Nanobody design against a barrier-to-autointegration factor-like protein

A tryptophan in a loop is the most distinctive residue of this site on the barrier-to-autointegration factor-like protein of Cololabis saira. The rest of the site is largely helical and hydrophobic. All structures and outcomes here came from computer prediction, and none was measured in an assay.

Target sequence: MADDTKKHRAFVAELMWSKPVTALPGIGEKKLGKNLRTQGFTRASAVLGHFVQMGRDPEKFKKWLKDDIRAKIHQADLCTRALVEWCDAFL

Starting nanobody: QVKLEESGGGLVQAGGSLRLSCAASGRTFSIRIAGWFRQTPGKERELVAAIVFKSDSTHYADSVKGRFTISRDNAKSTVYLQMNSLKPEDTAVYYCAALDGIDIEPYWGPGTQVTVSS

A model of the two together, with the target as the first chain:
């Protein structure tokens, strides 16, 4: 909980130009980071790109994380909230 | 697609100044963030400065704060890096970068060499 909040603040405060997918809140190295890399998403910016391609639709993106990347509901929510906030600040 | 071209690099003595320019052409209306990276042999590119178009906020590496200023001219689709009080450690290839809000894919220029002699 506290670590997730700190990770969220760090992610949304900075540009993500070369950050790995594990910089995304809710995305750990072992399962979800591995799954993302297996599907070709090696950088956080690539995941952000996918979110934008989905029209920045939080529900579509959360469903993709859960169905395709196998995220739990909490993990999908954390990641999606961070991307929404980042886009609002920088795009 | 966006094409970036840097200019203004060269050889300068320590303590001197250079101004880099990055001219953008193509689908420039979709650019949301532009910036400068630099790279020395054997190292990864590092962010030097960036400007966020939505807010005009600027971001700098600690090593260049107070010496470098990033700015832009919307009418010319050009981003600048004013580099003052140059040090030998600033020697690198400088790359202009732009982030497209549609594709979220960085565009890069070919780079321009900056060499600071002691």
């Amino acid at each position: 909980m506290a670590d997730d909040t700190k990770k969220h603040r760090a992610f949304v405060a900075e540009l993500m130009w070369s950050k790995p997918v594990t910089a995304l809140p809710g995305i750990g190295e072992k399962k979800l980071g591995k799954n993302l890399r297996t599907q070709g998403f090696t950088r956080a910016s690539a995941v952000l790109g996918h979110f934008v391609q989905m029209g920045r639709d939080p529900e579509k993106f959360k469903k993709w994380l859960k169905d395709d990347i196998r995220a739990k509901i909490h993990q999908a929510d954390l990641c999606t909230r961070a991307l929404v906030e980042w886009c609002d600040a920088f795009l | 697609q966006v094409k970036l071209e840097e200019s203004g690099g060269g050889l300068v003595q320590a303590g001197g100044s250079l101004r880099l320019s990055c001219a953008a052409s193509g689908r420039t209306f979709s650019i949301r963030i532009a910036g400068w990276f630099r790279q020395t042999p054997g190292k990864e590119r590092e962010l030097v400065a960036a400007i966020v178009f939505k807010s005009d906020s600027t971001h700098y590496a600690d090593s260049v704060k107070g010496r470098f200023t990033i700015s832009r001219d919307n009418a010319k689709s050009t981003v600048y890096l004013q580099m003052n009080s140059l040090k030998p450690e600033d020697t690198a290839v400088y790359y202009c970068a732009a982030l497209d809000g549609i594709d979220i894919e960085p565009y890069w220029g070919p780079g321009t060499q900056v060499t600071v002699s002691s």

Residues are numbered sequentially along each chain, with no antibody scheme. Mutations were always in the binder, and each round began from the best design so far, called the parent sequence.

Round 1 combined A97V, I102M and I104G in CDR3. A97 lay against target W17, I102 grazed target V52, and I104 rested on target L48, G49, V52 and L91. The variant was predicted to gain affinity and became the parent sequence. V97 and M102 kept their predecessors' contacts, while G104 only brushed target S45, G49 and V52. Binder E105 and the backbone of D103 gained hydrogen bonds to target Q53. Glycine may have let the loop settle closer, though no mutation was tested alone.

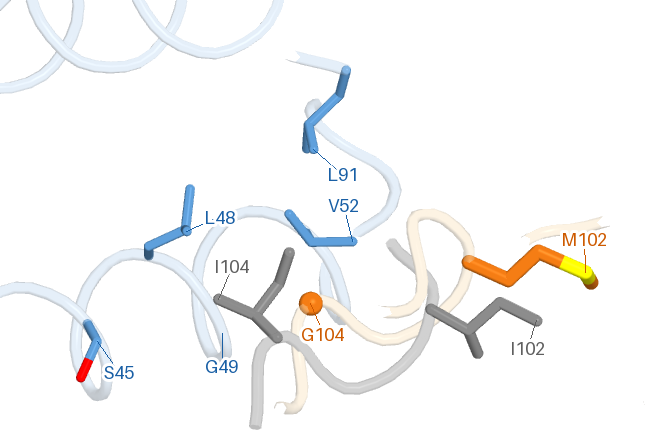
I104G and I102M near target S45, L48, G49, V52 and L91, with old side chains gray, new ones orange and target residues blue. Only one of the repeated predictions is pictured each time, with dashes for its possible hydrogen bonds; a bond that most other predictions lack is treated as absent in the text.

Round 2 tried R32D in CDR1, where arginine lay against target L91 and hydrogen-bonded to its backbone. The mutation greatly destabilized the modelled complex, and no reliable binding arrangement emerged. L91 ends the modelled chain, so its terminal carboxylate might have repelled aspartate.

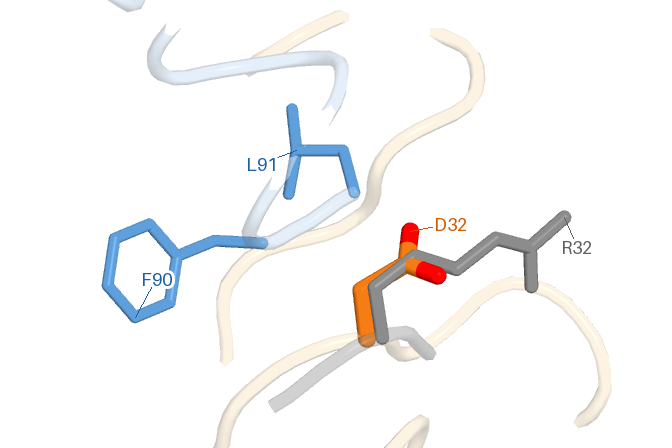
R32D beside target F90 and L91.

Round 3 made K54Q in CDR2, replacing a lysine hydrogen-bonded to the backbone of target D88. Predicted binding went down. Glutamine kept that bond, suggesting that lysine's positive charge also mattered near the acidic D88.

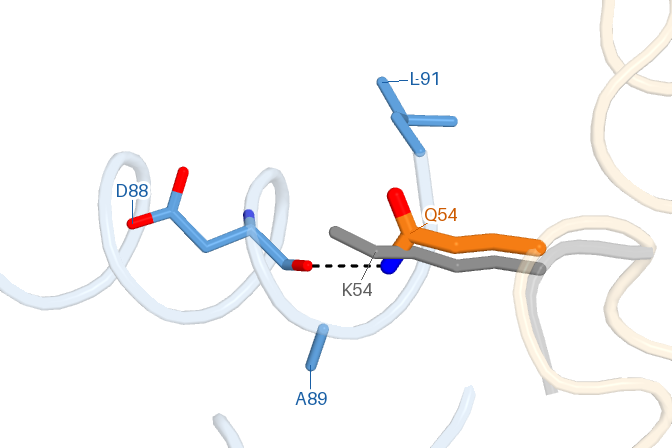
K54Q beside target D88, A89 and L91.

Round 4 put R32F at the contact with target L91. The binder likely ranked far below the parent sequence, and could not be placed with confidence. Phenylalanine offers nonpolar surface, but presumably could not replace arginine's charge and hydrogen bond.

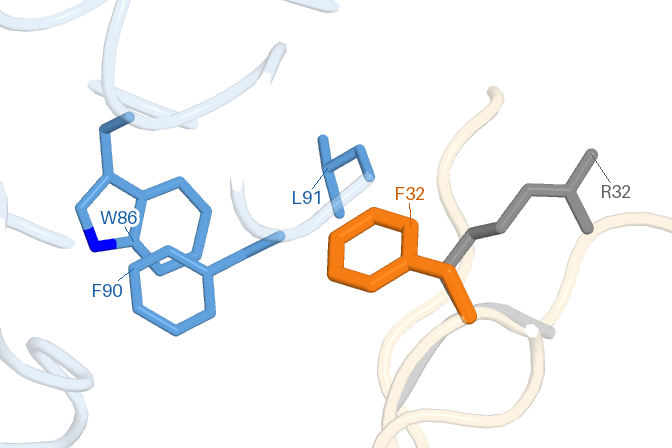
R32F laid onto the earlier design's pose, near target W86, F90 and L91.

Round 5 tested V97K, changing a valine that sat against target W17. The variant was predicted to lose much affinity, and its position on the target was uncertain. A long, charged side chain probably fitted poorly in this close hydrophobic contact.

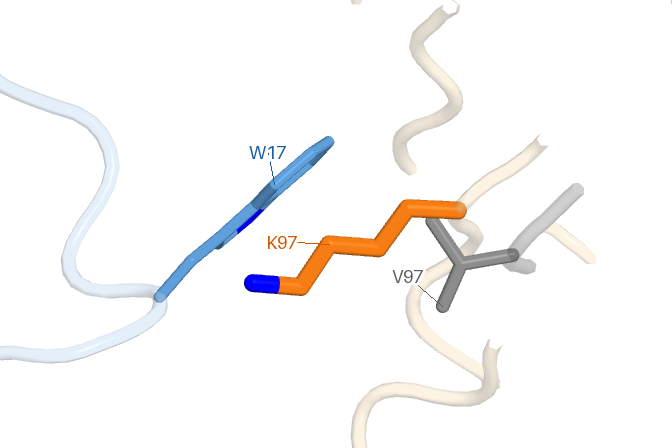
V97K beside target W17.

Round 6 made V52I in CDR2, where the binder's valine touched target F90. The mutation left the complex's predicted stability about unchanged, and the parent sequence was kept. Isoleucine still met F90, while binder H59 lost contact with target L15. The extra carbon seemed tolerated without benefit.

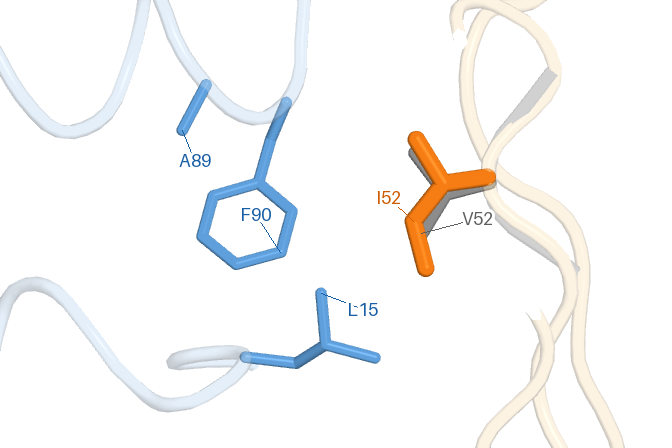
Binder V52I near target L15, A89 and F90.

Round 7 tried R32N, again replacing the arginine at target L91. Computed binding fell. Asparagine preserved both the packing and the backbone hydrogen bond, but binder E105 lost its bond to target Q53. A neutral donor apparently replaced only part of what arginine supplied.

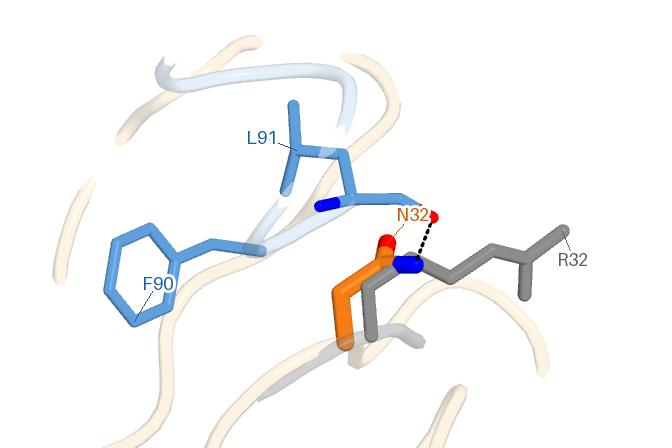
R32N beside target F90 and L91.

Round 8 placed R32Y at the same L91 contact. The binder was expected to rank far below the parent sequence, with no trustworthy model of the complex. As with phenylalanine, a rigid, uncharged ring seemed ill suited here, even with a hydroxyl added.

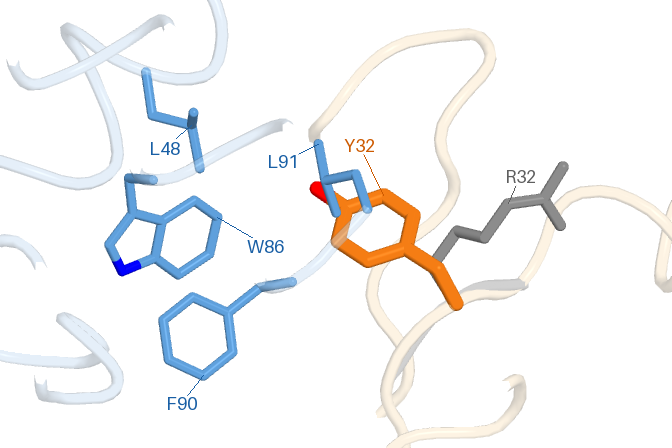
R32Y laid onto the earlier design's pose, near target L48, W86, F90 and L91.

Round 9 introduced L99Y in CDR3, where leucine nestled against target W17 and W86. The variant was predicted to lose affinity. Tyrosine met target L48 and L91 instead, and binder D103 and E105 lost their bonds to target Q53. The larger ring may have displaced the loop.

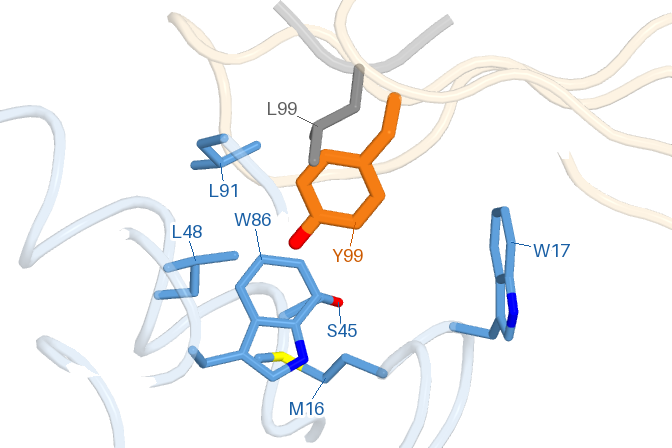
L99Y among target M16, W17, S45, L48, W86 and L91.

Round 10 combined A50S, K54R and V97N. A50, in CDR2, grazed target L15, K54 bonded to the backbone of target D88, and V97 touched target W17. Together the mutations strongly destabilized the predicted complex, leaving no dependable arrangement. A polar residue at 97 may have contributed, in line with V97K, but the effects could not be separated.

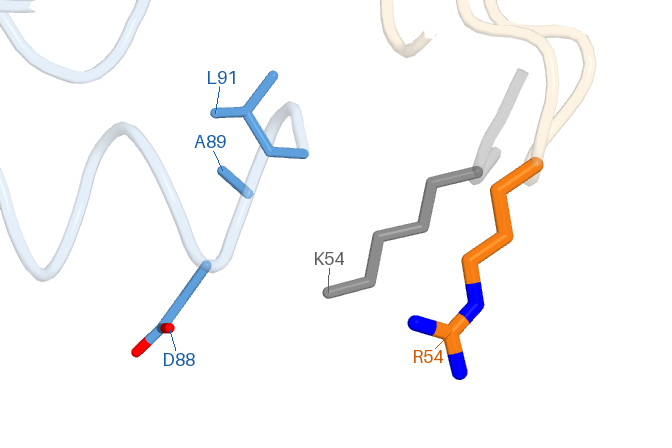
K54R laid onto the earlier design's pose, near target D88, A89 and L91.

Round 11 made G104V, at a glycine lightly touching target S45, G49 and V52. Modelled binding dropped. Valine packed against target L48 and G49, but the bonds from binder D103 and E105 to target Q53 disappeared. They had also been absent with the original isoleucine, suggesting that a branched side chain here kept the loop from reaching Q53.

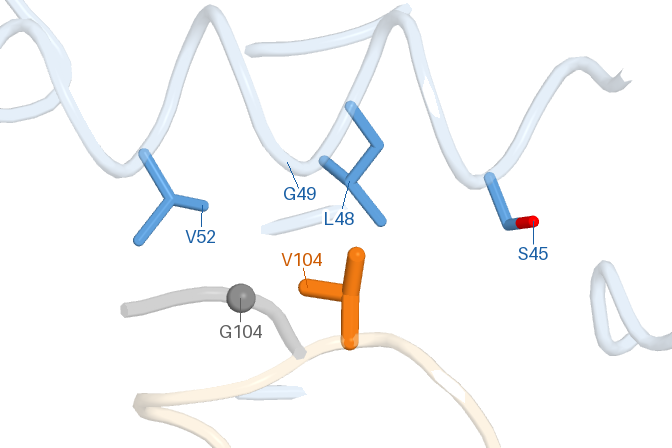
G104V near target S45, L48, G49 and V52.

Round 12 tested I33L in CDR1, where isoleucine lay against target W17 and W86. The binder likely ranked below the parent sequence. Leucine kept those partners and added target L15, so the contacts did not explain the decline.

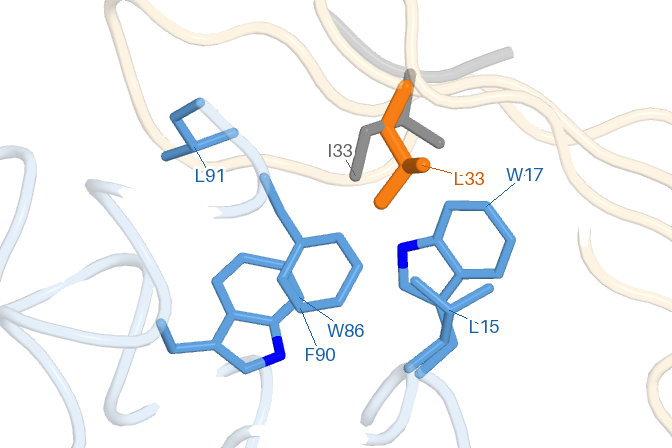
I33L among target L15, W17, W86, F90 and L91.

Round 13 tried P106Q in CDR3, replacing a proline that only skimmed target W17. The variant was predicted to gain affinity and became the parent sequence. Glutamine packed against W17, and binder L99 picked up target L91. The longer side chain and freer backbone may have improved the fit around the tryptophan.

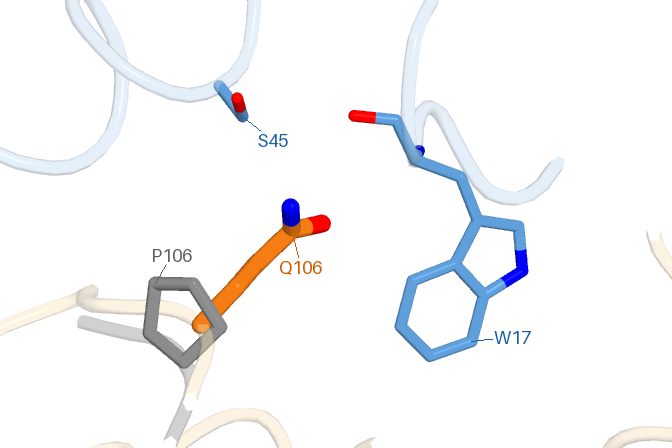
P106Q beside target W17 and S45.

Round 14 combined A50V, D103Y and Q106L. A50 brushed target L15 and W17, the D103 backbone bonded to target Q53, and Q106 lay on W17. The set greatly destabilized the computed complex. V50 packed on L15, Y103 kept the backbone bond and L106 stayed on W17. However, binder I33 lost target L15, L47 lost W17, and L99 lost L91. The hydrophobic patch may have been rearranged, with no single mutation identifiable as the cause.

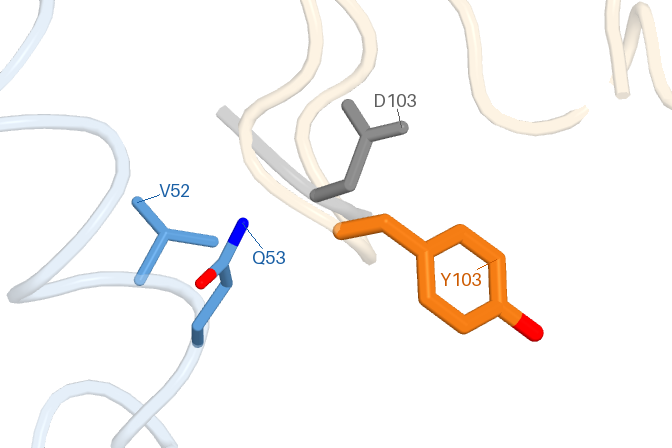
D103Y beside target V52 and Q53.

Round 15 made A98V at a CDR3 position with no consistent target contact. Predicted binding went up, and the variant became the parent sequence. Valine made no lasting contact either, and binder L99 lost target W86 and L91. The contacts did not account for the gain, though valine might have steadied the base of the loop.

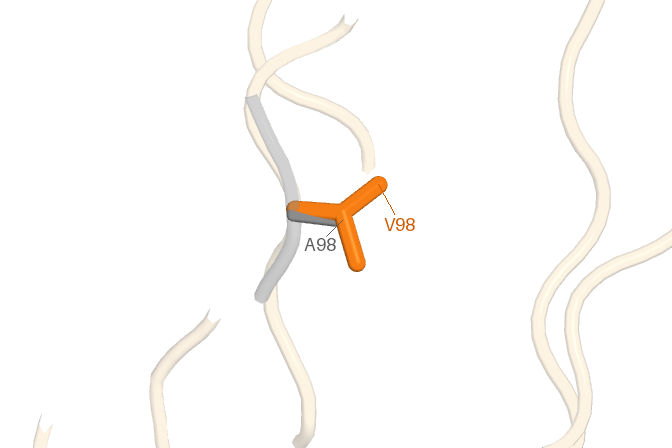
A98V, with no target residue close enough to draw.

Round 16 combined R32V, G101Y and Q106L. R32 rested on target L91, G101 grazed target V52, and Q106 lay on target W17. The binder was expected to rank far below the parent sequence. V32 met target F90 and L91, Y101 met V52 and L91, and L106 met W17 and S18. Binder K54 also gained F90 and L91, and the M102 backbone bonded to target Q53 in place of D103 and E105. Losing arginine plausibly contributed, given the earlier rounds, but its effect was not isolated.

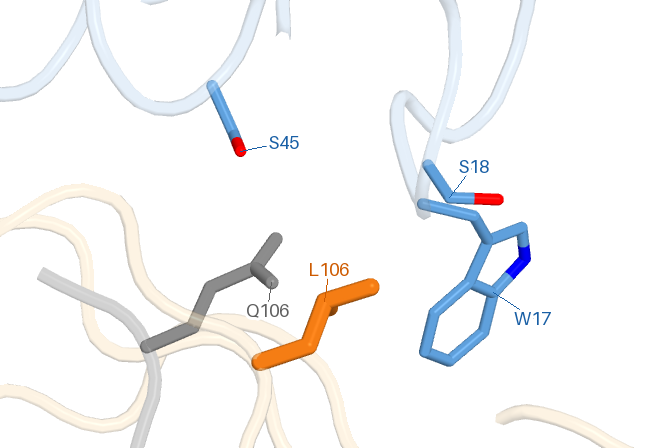
Q106L near target W17, S18 and S45.

Round 17 tested A34F in CDR1, where alanine was at the edge of target W17. The variant was predicted to lose affinity. Phenylalanine found no stable target contact, and binder A50 lost W17, although L99 gained target L48, W86 and L91. The ring may have crowded neighboring binder residues.

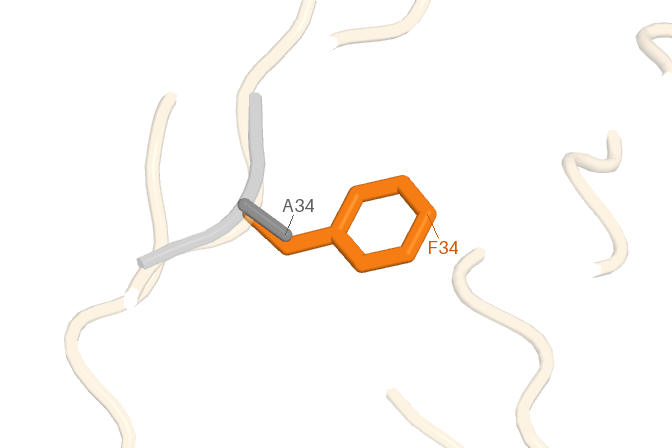
A34F, with no target residue close enough to draw.

The best design came from round 15 and carried A97V, A98V, I102M, I104G and P106Q. It ranked far above the starting nanobody in predicted binding, and its interface was modelled with confidence.

Final nanobody: QVKLEESGGGLVQAGGSLRLSCAASGRTFSIRIAGWFRQTPGKERELVAAIVFKSDSTHYADSVKGRFTISRDNAKSTVYLQMNSLKPEDTAVYYCVVLDGMDGEQYWGPGTQVTVSS

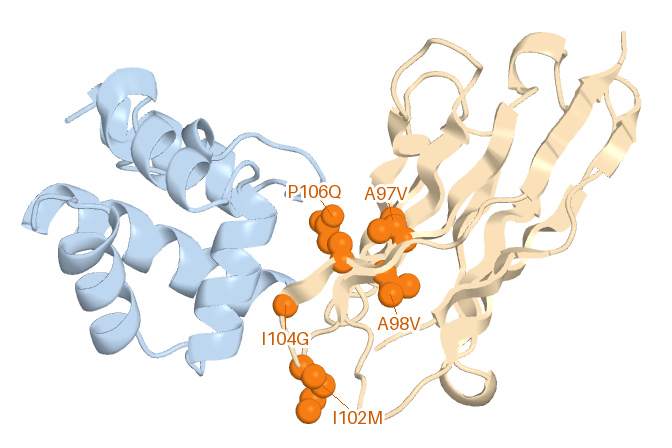
The final complex, with the target pale blue, the binder pale orange and side chains that differ from the start as orange spheres.

For this target, the predictions favored a close, mostly nonpolar fit around W17, supplied by binder I33, F37, L47, A50, V97 and Q106. I33 also covered target L15 and W86, and valine or isoleucine at binder position 52 served target F90. At the polar edges, they favored arginine at 32 beside target L91, lysine at 54 by target D88, and glycine at 104, which seemed to let E105 and the D103 backbone reach target Q53. Valine at 98 helped without a steady target contact.

The predictions argued against replacing R32, especially with an acidic or aromatic residue, and against lysine at 97, leucine at 33, and large rings at 34 or 99. Added hydrophobic contact was no guarantee of better predicted binding, particularly when it cost the hydrogen bonds to target Q53.